Q: A leucine on a helix sits at the heart of this site on the MPN domain of Bpro_0948, a UPF0758 protein from Polaromonas sp. The binder is a nanobody, numbered sequentially along its chain.

Target: LFSTPQAVRDYLQLQLGGRPHEIFAVLFLDSQHRLIALEELFRGTLTQTSVYPREVVVRALALNAASVVLAHNHPSGAATPSRADEALTQTLKSALALVDVRVLDHFVVTSTQAVSMAELGLL

Starting binder: QLQLVESGGGLVQAGGSLRLSCTASGSTKRMGWFRQGPGKEREFVASIPVYGGNKYYVDSVKGRFTISRDNAKNTLYLQMNSLKSEDTAVYYCAATPLYSRESGLHWGKGTRVTVSS

Predicted structure:
Amino acid sequence: LFSTPQAVRDYLQLQLGGRPHEIFAVLFLDSQHRLIALEELFRGTLTQTSVYPREVVVRALALNAASVVLAHNHPSGAATPSRADEALTQTLKSALALVDVRVLDHFVVTSTQAVSMAELGLL
Amino acid sequence: QLQLVESGGGLVQAGGSLRLSCTASGSTKRMGWFRQGPGKEREFVASIPVYGGNKYYVDSVKGRFTISRDNAKNTLYLQMNSLKSEDTAVYYCAATPLYSRESGLHWGKGTRVTVSS
Repeated sequence: LFSTPQAVRDYLQLQLGGRPHEIFAVLFLDSQHRLIALEELFRGTLTQTSVYPREVVVRALALNAASVVLAHNHPSGAATPSRADEALTQTLKSALALVDVRVLDHFVVTSTQAVSMAELGLL
Repeated sequence: QLQLVESGGGLVQAGGSLRLSCTASGSTKRMGWFRQGPGKEREFVASIPVYGGNKYYVDSVKGRFTISRDNAKNTLYLQMNSLKSEDTAVYYCAATPLYSRESGLHWGKGTRVTVSS
């Protein structure tokens, strides 16, 4: 049960910390916020991750997810969300809302941090 | 319930080496080490998948620490070389279970490492 942001941060750091390539991943959660699956949906270049909302929606529906937590790492070590990260978050939030799946947060993960976009007011 | 038991902590002089172990009571998918220094939040140190795939490290330990597993003994190791005073921390073993949808990580109780100058 992912009941606190710290539990999510620790999990994401184990899974994504120290990775040399930018990875976009989604934690798919059930209605009680239990983890159904973590899926790595895109491996990008060091500058930007491309993620198609259709792909995320397809997986959310296939897994019967009630909500998701979005995550990606910055191999550079800069934990500040980019404007592209904000734009992607809004696009996915809108697409998933149409199928009743909530985006609970988006974490930017480095080897030393996992930064919550929700806590920064960017969700 | 997956149980994780760490050992191998102790007092060591700067520049020295220490090897930590963690034995798991059941099957795991990914294991790793975290540490918590005095007055600090817990931080990621290293991770390794149980089968195939890459090891990953926090930048501050790259080249000095090596994570490994002995699958026959179901045991995770952390070889720590060229230790520095800033490596002083309680080191925790963490794992995701292989066959369970249990939330989050499972944690050991920790083993203390003190690096003296």

How do they meet?

A: Every complex here is a model, and every binding outcome is a prediction drawn from it, not a measurement. That leucine, target L14, is surrounded by binder R30, F34, F44, S47 and L105. On the same helix, target D10 forms a salt bridge with binder R42, and target Y11 meets binder T96. Binder Y56 rests against the target's G18–R19–P20 loop.

Q: What do K29→D and E102→D do to the binder?

A: This mutant is predicted to bind worse and is dropped. Neither original residue holds a lasting contact, and of the new aspartates only D102 grazes target L1. Binder S47 loses its packing against target L14, but neither substitution can be singled out.

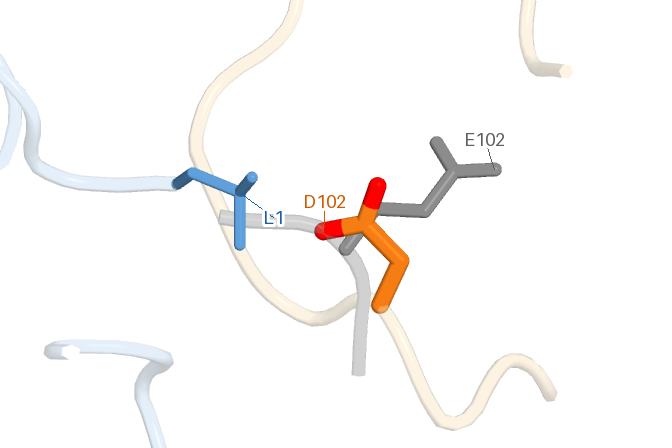
Binder E102→D near target L1, with the old side chain gray, the new one orange and the target blue. Dashes in these pictures mark polar contacts in a single prediction; the text follows the consensus of the predictions, so the two can differ.

Q: And T96→H?

A: It is slightly disfavored, so threonine stays. Histidine still meets target Y11. Elsewhere, binder R101 gains a salt bridge to target D30 but approaches the like-charged target R34, leaving no clear cause.

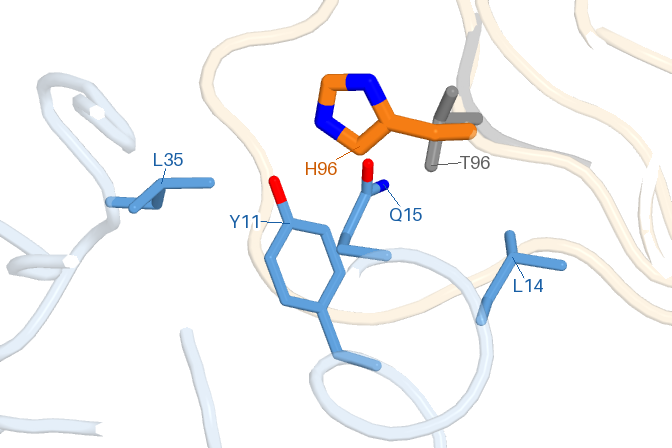
Binder T96→H with target Y11, L14, Q15 and L35.

Q: What about R30→T, S47→Y and R101→V?

A: They bring a large predicted loss and are discarded. Binder R30 and S47 both hydrogen-bond to target L14's backbone, whereas the mutant cannot be placed reliably. Tyrosine may crowd a spot suited to serine, though the substitutions are not separated.

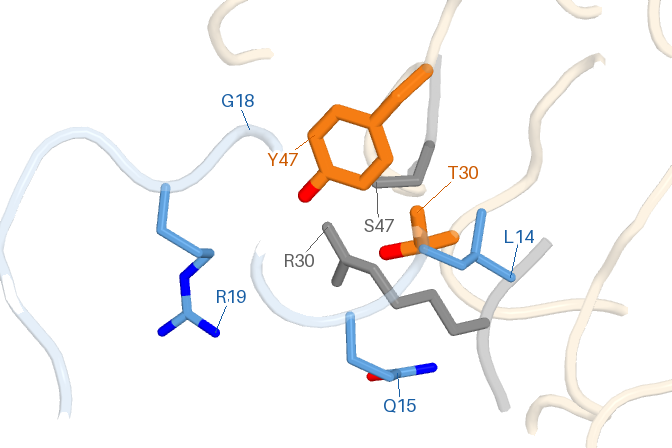
Binder S47→Y and R30→T with target L14, Q15, G18 and R19.

Q: How do S100→P, R101→G and G104→P fare?

A: The mutant is predicted to bind better and becomes the best design so far. Binder P104 sits against target F2 and Y11, which glycine only brushed, and binder E102 gains a backbone hydrogen bond with target L1. Proline's ring suits aromatic neighbors and may stiffen the loop, but credit belongs to the trio.

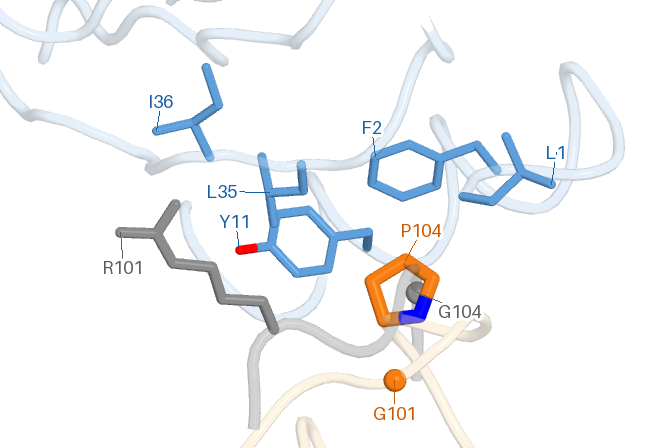
Binder G104→P and R101→G with target L1, F2, Y11, L35 and I36.

Q: What comes of Y56→T with L105→H?

A: The calculation strongly disfavors them, and neither is kept. Binder Y56 covers the target's G18–P20 loop and binder L105 lies against target D10 and Y11; with both replaced, no dependable arrangement emerges. Losing nonpolar surface at two places may be why.

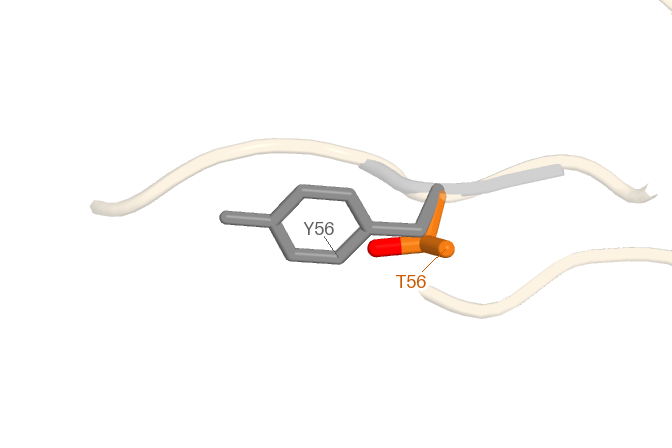
Binder Y56→T, the old binder overlaid on the new pose, with no target residue close enough to draw.

Q: And R30→L with P104→V?

A: Predicted binding is about the same, so the design stays put. Binder L30 keeps arginine's contacts with target L14 and Q15 without placing a positive charge near target R19. Binder V104 retains target F2 and Y11 and adds L35, for no net benefit.

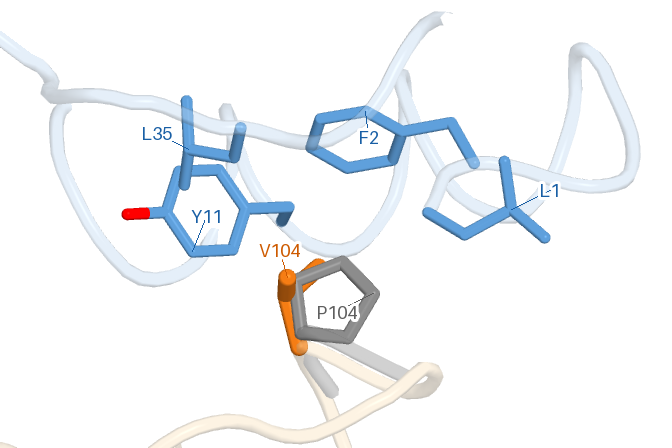
Binder P104→V with target L1, F2, Y11 and L35.

Q: What does Y51→S do?

A: It gives a predicted gain and is carried forward. Neither side chain steadily touches the target, so the contacts do not explain it.

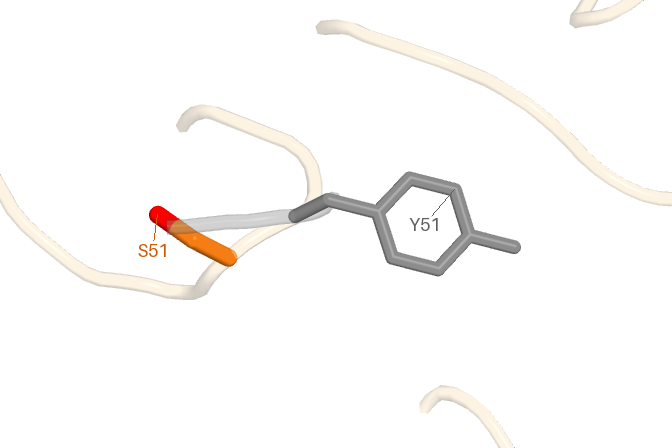
Binder Y51→S, with no target residue close enough to draw.

Q: How about R30→Y and Y56→W?

A: This mutant is predicted to bind more weakly and is set aside. Binder Y30 keeps target L14 and Q15, while W56 reaches toward those same residues and leaves target P20. Binder F34 slips from target Q13 and L14 to D10, suggesting that two larger rings disturb the fit.

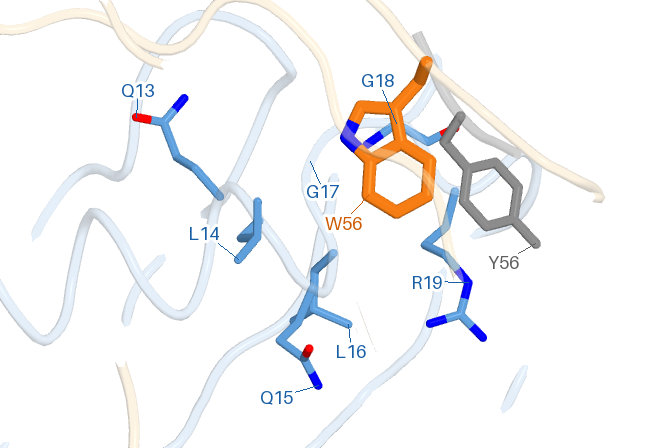
Binder Y56→W with target Q13 through R19.

Q: And E102→L?

A: It is a predicted loss, so glutamate remains. Leucine finds target L35 and A37, but the backbone hydrogen bond to target L1 disappears and binder P104 leaves target Y11. The new nonpolar contact may pull the loop out of position.

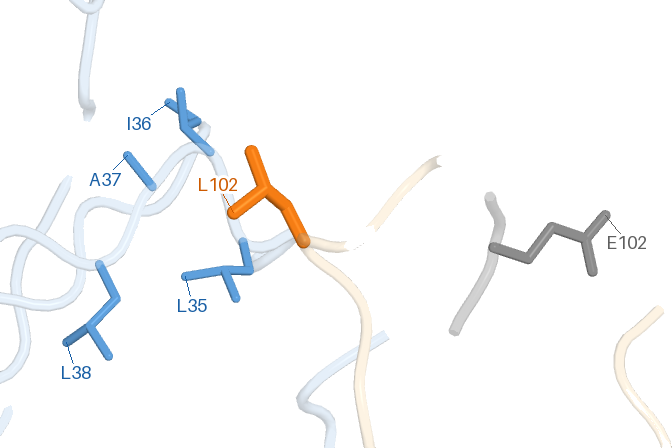
Binder E102→L with target L35 through L38, the old binder overlaid on the new pose.

Q: What happens with K29→D and P49→D?

A: The mutant is predicted to bind more tightly and is now the best design so far. Neither position contacts the target steadily, before or after. Binder R30 gains a hydrogen bond to target Q15, and binder P104 reaches target L1, so the effect may be indirect. K29→D also appears in an earlier disfavored pair, and its own contribution is unknown.

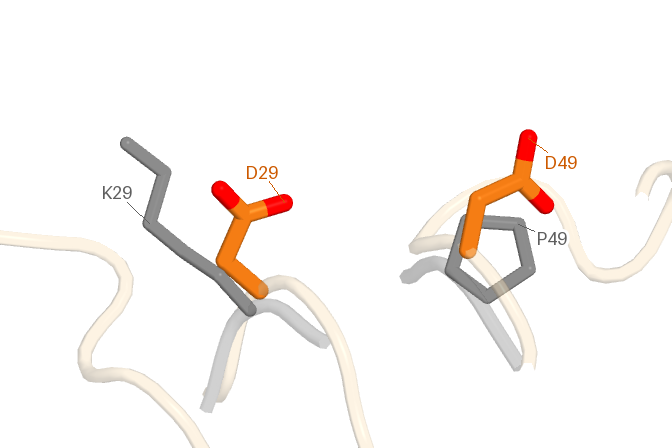
Binder K29→D and P49→D, with no target residue close enough to draw.

Q: What about N54→D, E102→S and S103→E?

A: The prediction hardly moves, and none is adopted. Binder position 54 stays off the interface, S102 makes a backbone hydrogen bond with target L1, and E103 skims target L1 and S3. The newly gained contacts of binder R30 and P104 vanish, perhaps offsetting that bond.

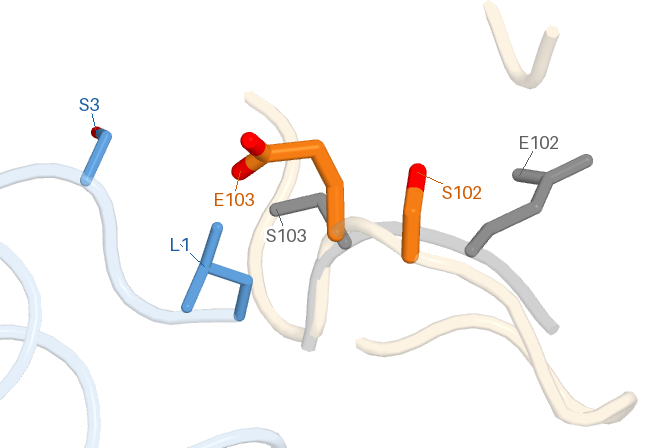
Binder E102→S and S103→E with target L1 and S3.

Q: And Y56→W alone?

A: It is predicted to bind about equally well, so tyrosine stays. Tryptophan covers target G18 and R19 but not P20. Another aromatic seems acceptable, hinting that the earlier loss involves R30→Y or the pairing, although the surrounding design has changed too.

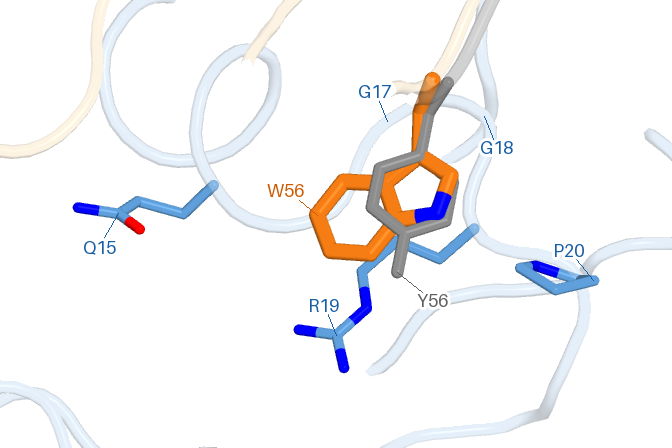
Binder Y56→W with target Q15 and G17 through P20.

Q: How does L105→F fare?

A: The calculation is indifferent, and leucine is retained. Phenylalanine keeps target D10 and Y11 and adds L14, which binder F44 gives up. Target D10 loses its salt bridge with binder R42 but gains a hydrogen bond from binder W107, an apparently even trade.

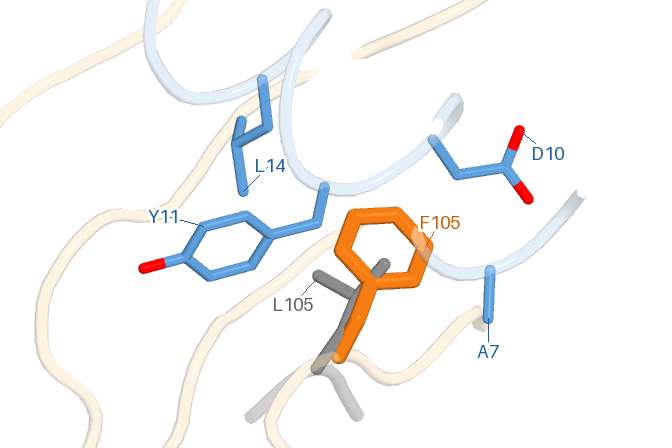
Binder L105→F with target A7, D10, Y11 and L14.

Q: What about Y56→V?

A: It is predicted to bind far worse and is rejected. Valine touches target G18 and R19 but not P20, and binder R30 loses its hold on target L14 and Q15. Tryptophan also gives up P20 without penalty, so the likelier cause is the missing broad ring, which may help seat the binder.

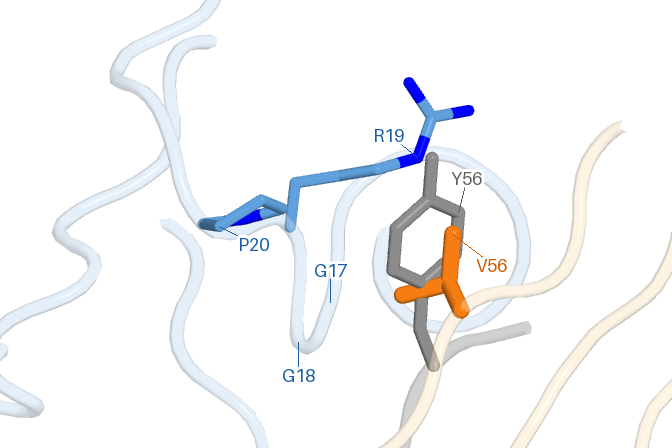
Binder Y56→V with target G17 through P20.

Q: And R30→M with Y56→D?

A: The predicted loss is large, and both are dropped. Binder M30 still meets target L14 and Q15, without the hydrogen bond, while D56 reaches only target G18. Binder F34 also leaves target Q13 and L14. This fits a need for a ring at binder position 56, though methionine may contribute.

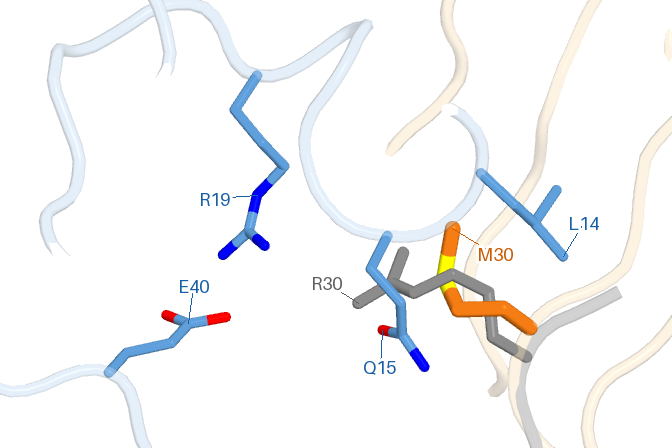
Binder R30→M with target L14, Q15, R19 and E40.

Q: What does G52→S do?

A: Predicted binding is essentially unchanged, so glycine stays. Neither residue makes a lasting contact with the target.

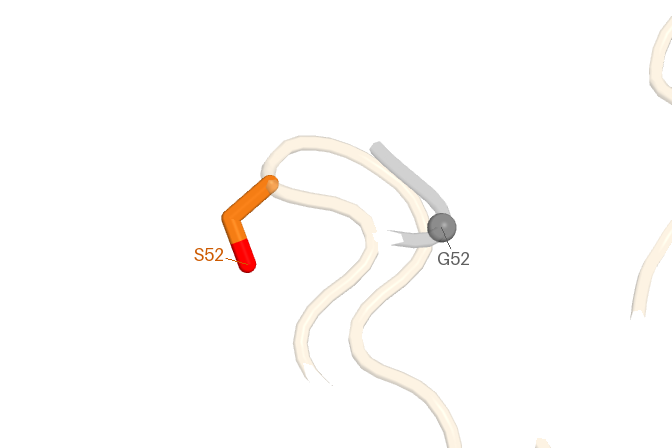
Binder G52→S, the old binder overlaid on the new pose, with no target residue close enough to draw.

Q: How about R30→Q and S103→I?

A: They come out level in the calculation and are not kept. Binder Q30 still lies against target L14 and Q15, hydrogen-bonding to L14's backbone instead of to Q15, so it seems an adequate stand-in. Binder I103, like serine, only grazes target L1.

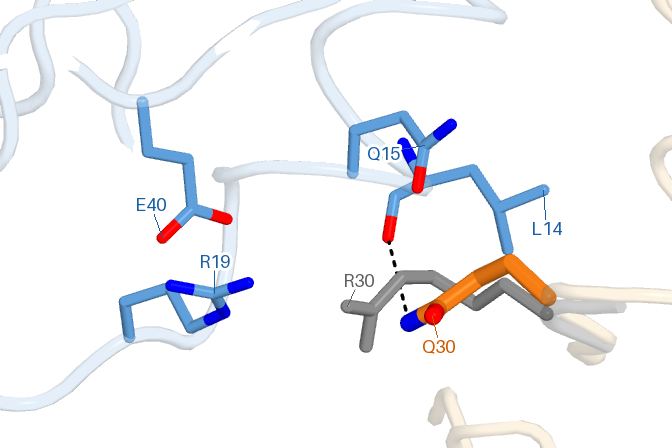
Binder R30→Q with target L14, Q15, R19 and E40.

Q: And N54→D alone?

A: It makes no appreciable predicted difference and is left out. Charged or neutral, this binder position has no steady partner on the target.

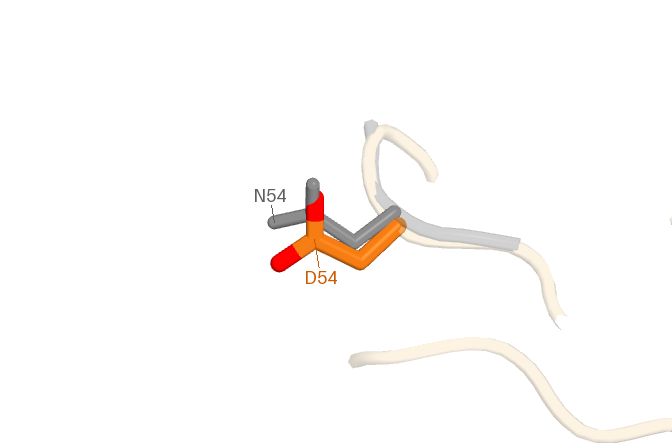
Binder N54→D, with no target residue close enough to draw.

Q: What comes of M31→W, T96→F and L105→Y?

A: The mutant is strongly disfavored and is discarded. Beforehand, binder M31 brushes target L14, T96 meets target Y11, and L105 meets target D10 and Y11; afterward, the binder has no reliable placement. Three bulky rings may overfill the space against the helix.

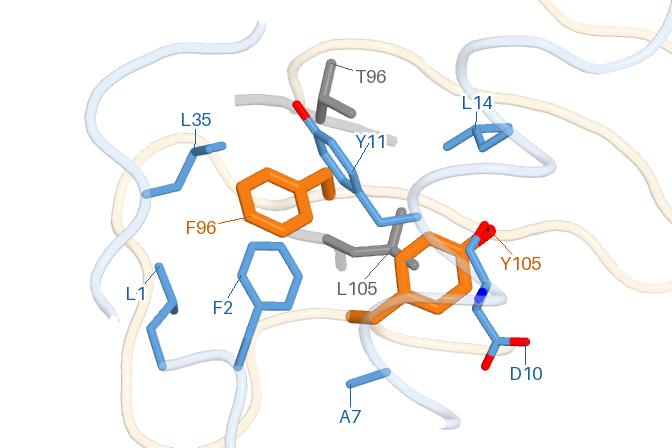
Binder L105→Y and T96→F with target L1, F2, A7, D10, Y11, L14 and L35.

Q: Which design is best overall?

A: The one carrying K29→D, P49→D, Y51→S, S100→P, R101→G and G104→P. It is predicted to bind far better than the start, with a confidently modeled interface.

Final binder: QLQLVESGGGLVQAGGSLRLSCTASGSTDRMGWFRQGPGKEREFVASIDVSGGNKYYVDSVKGRFTISRDNAKNTLYLQMNSLKSEDTAVYYCAATPLYPGESPLHWGKGTRVTVSS

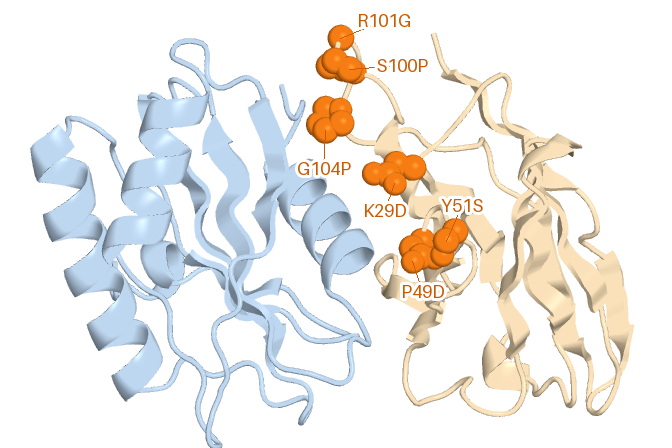
The final complex, target pale blue and binder pale orange, with side chains that differ from the start as orange spheres.

Q: What does this target want from a binder?

A: The predictions favor a largely nonpolar face against the target helix bearing D10, Y11 and L14, supplied by binder F34, F44, T96, L105 and W107, with binder R42 pairing with the aspartate. The clearest preference is an aromatic at binder position 56, tyrosine or tryptophan, against target G18 and R19.

Binder position 30 suits a side chain that reaches target L14 and Q15: arginine, or apparently leucine or glutamine. A compact nonpolar residue at binder position 104, proline or valine, suits target F2 and Y11, and position 105 accepts leucine or phenylalanine. Some predicted gains lie away from the interface, with no clear explanation.

The predictions argue against a small side chain at binder position 56, leucine at 102, and adding several bulky rings at once around the target helix.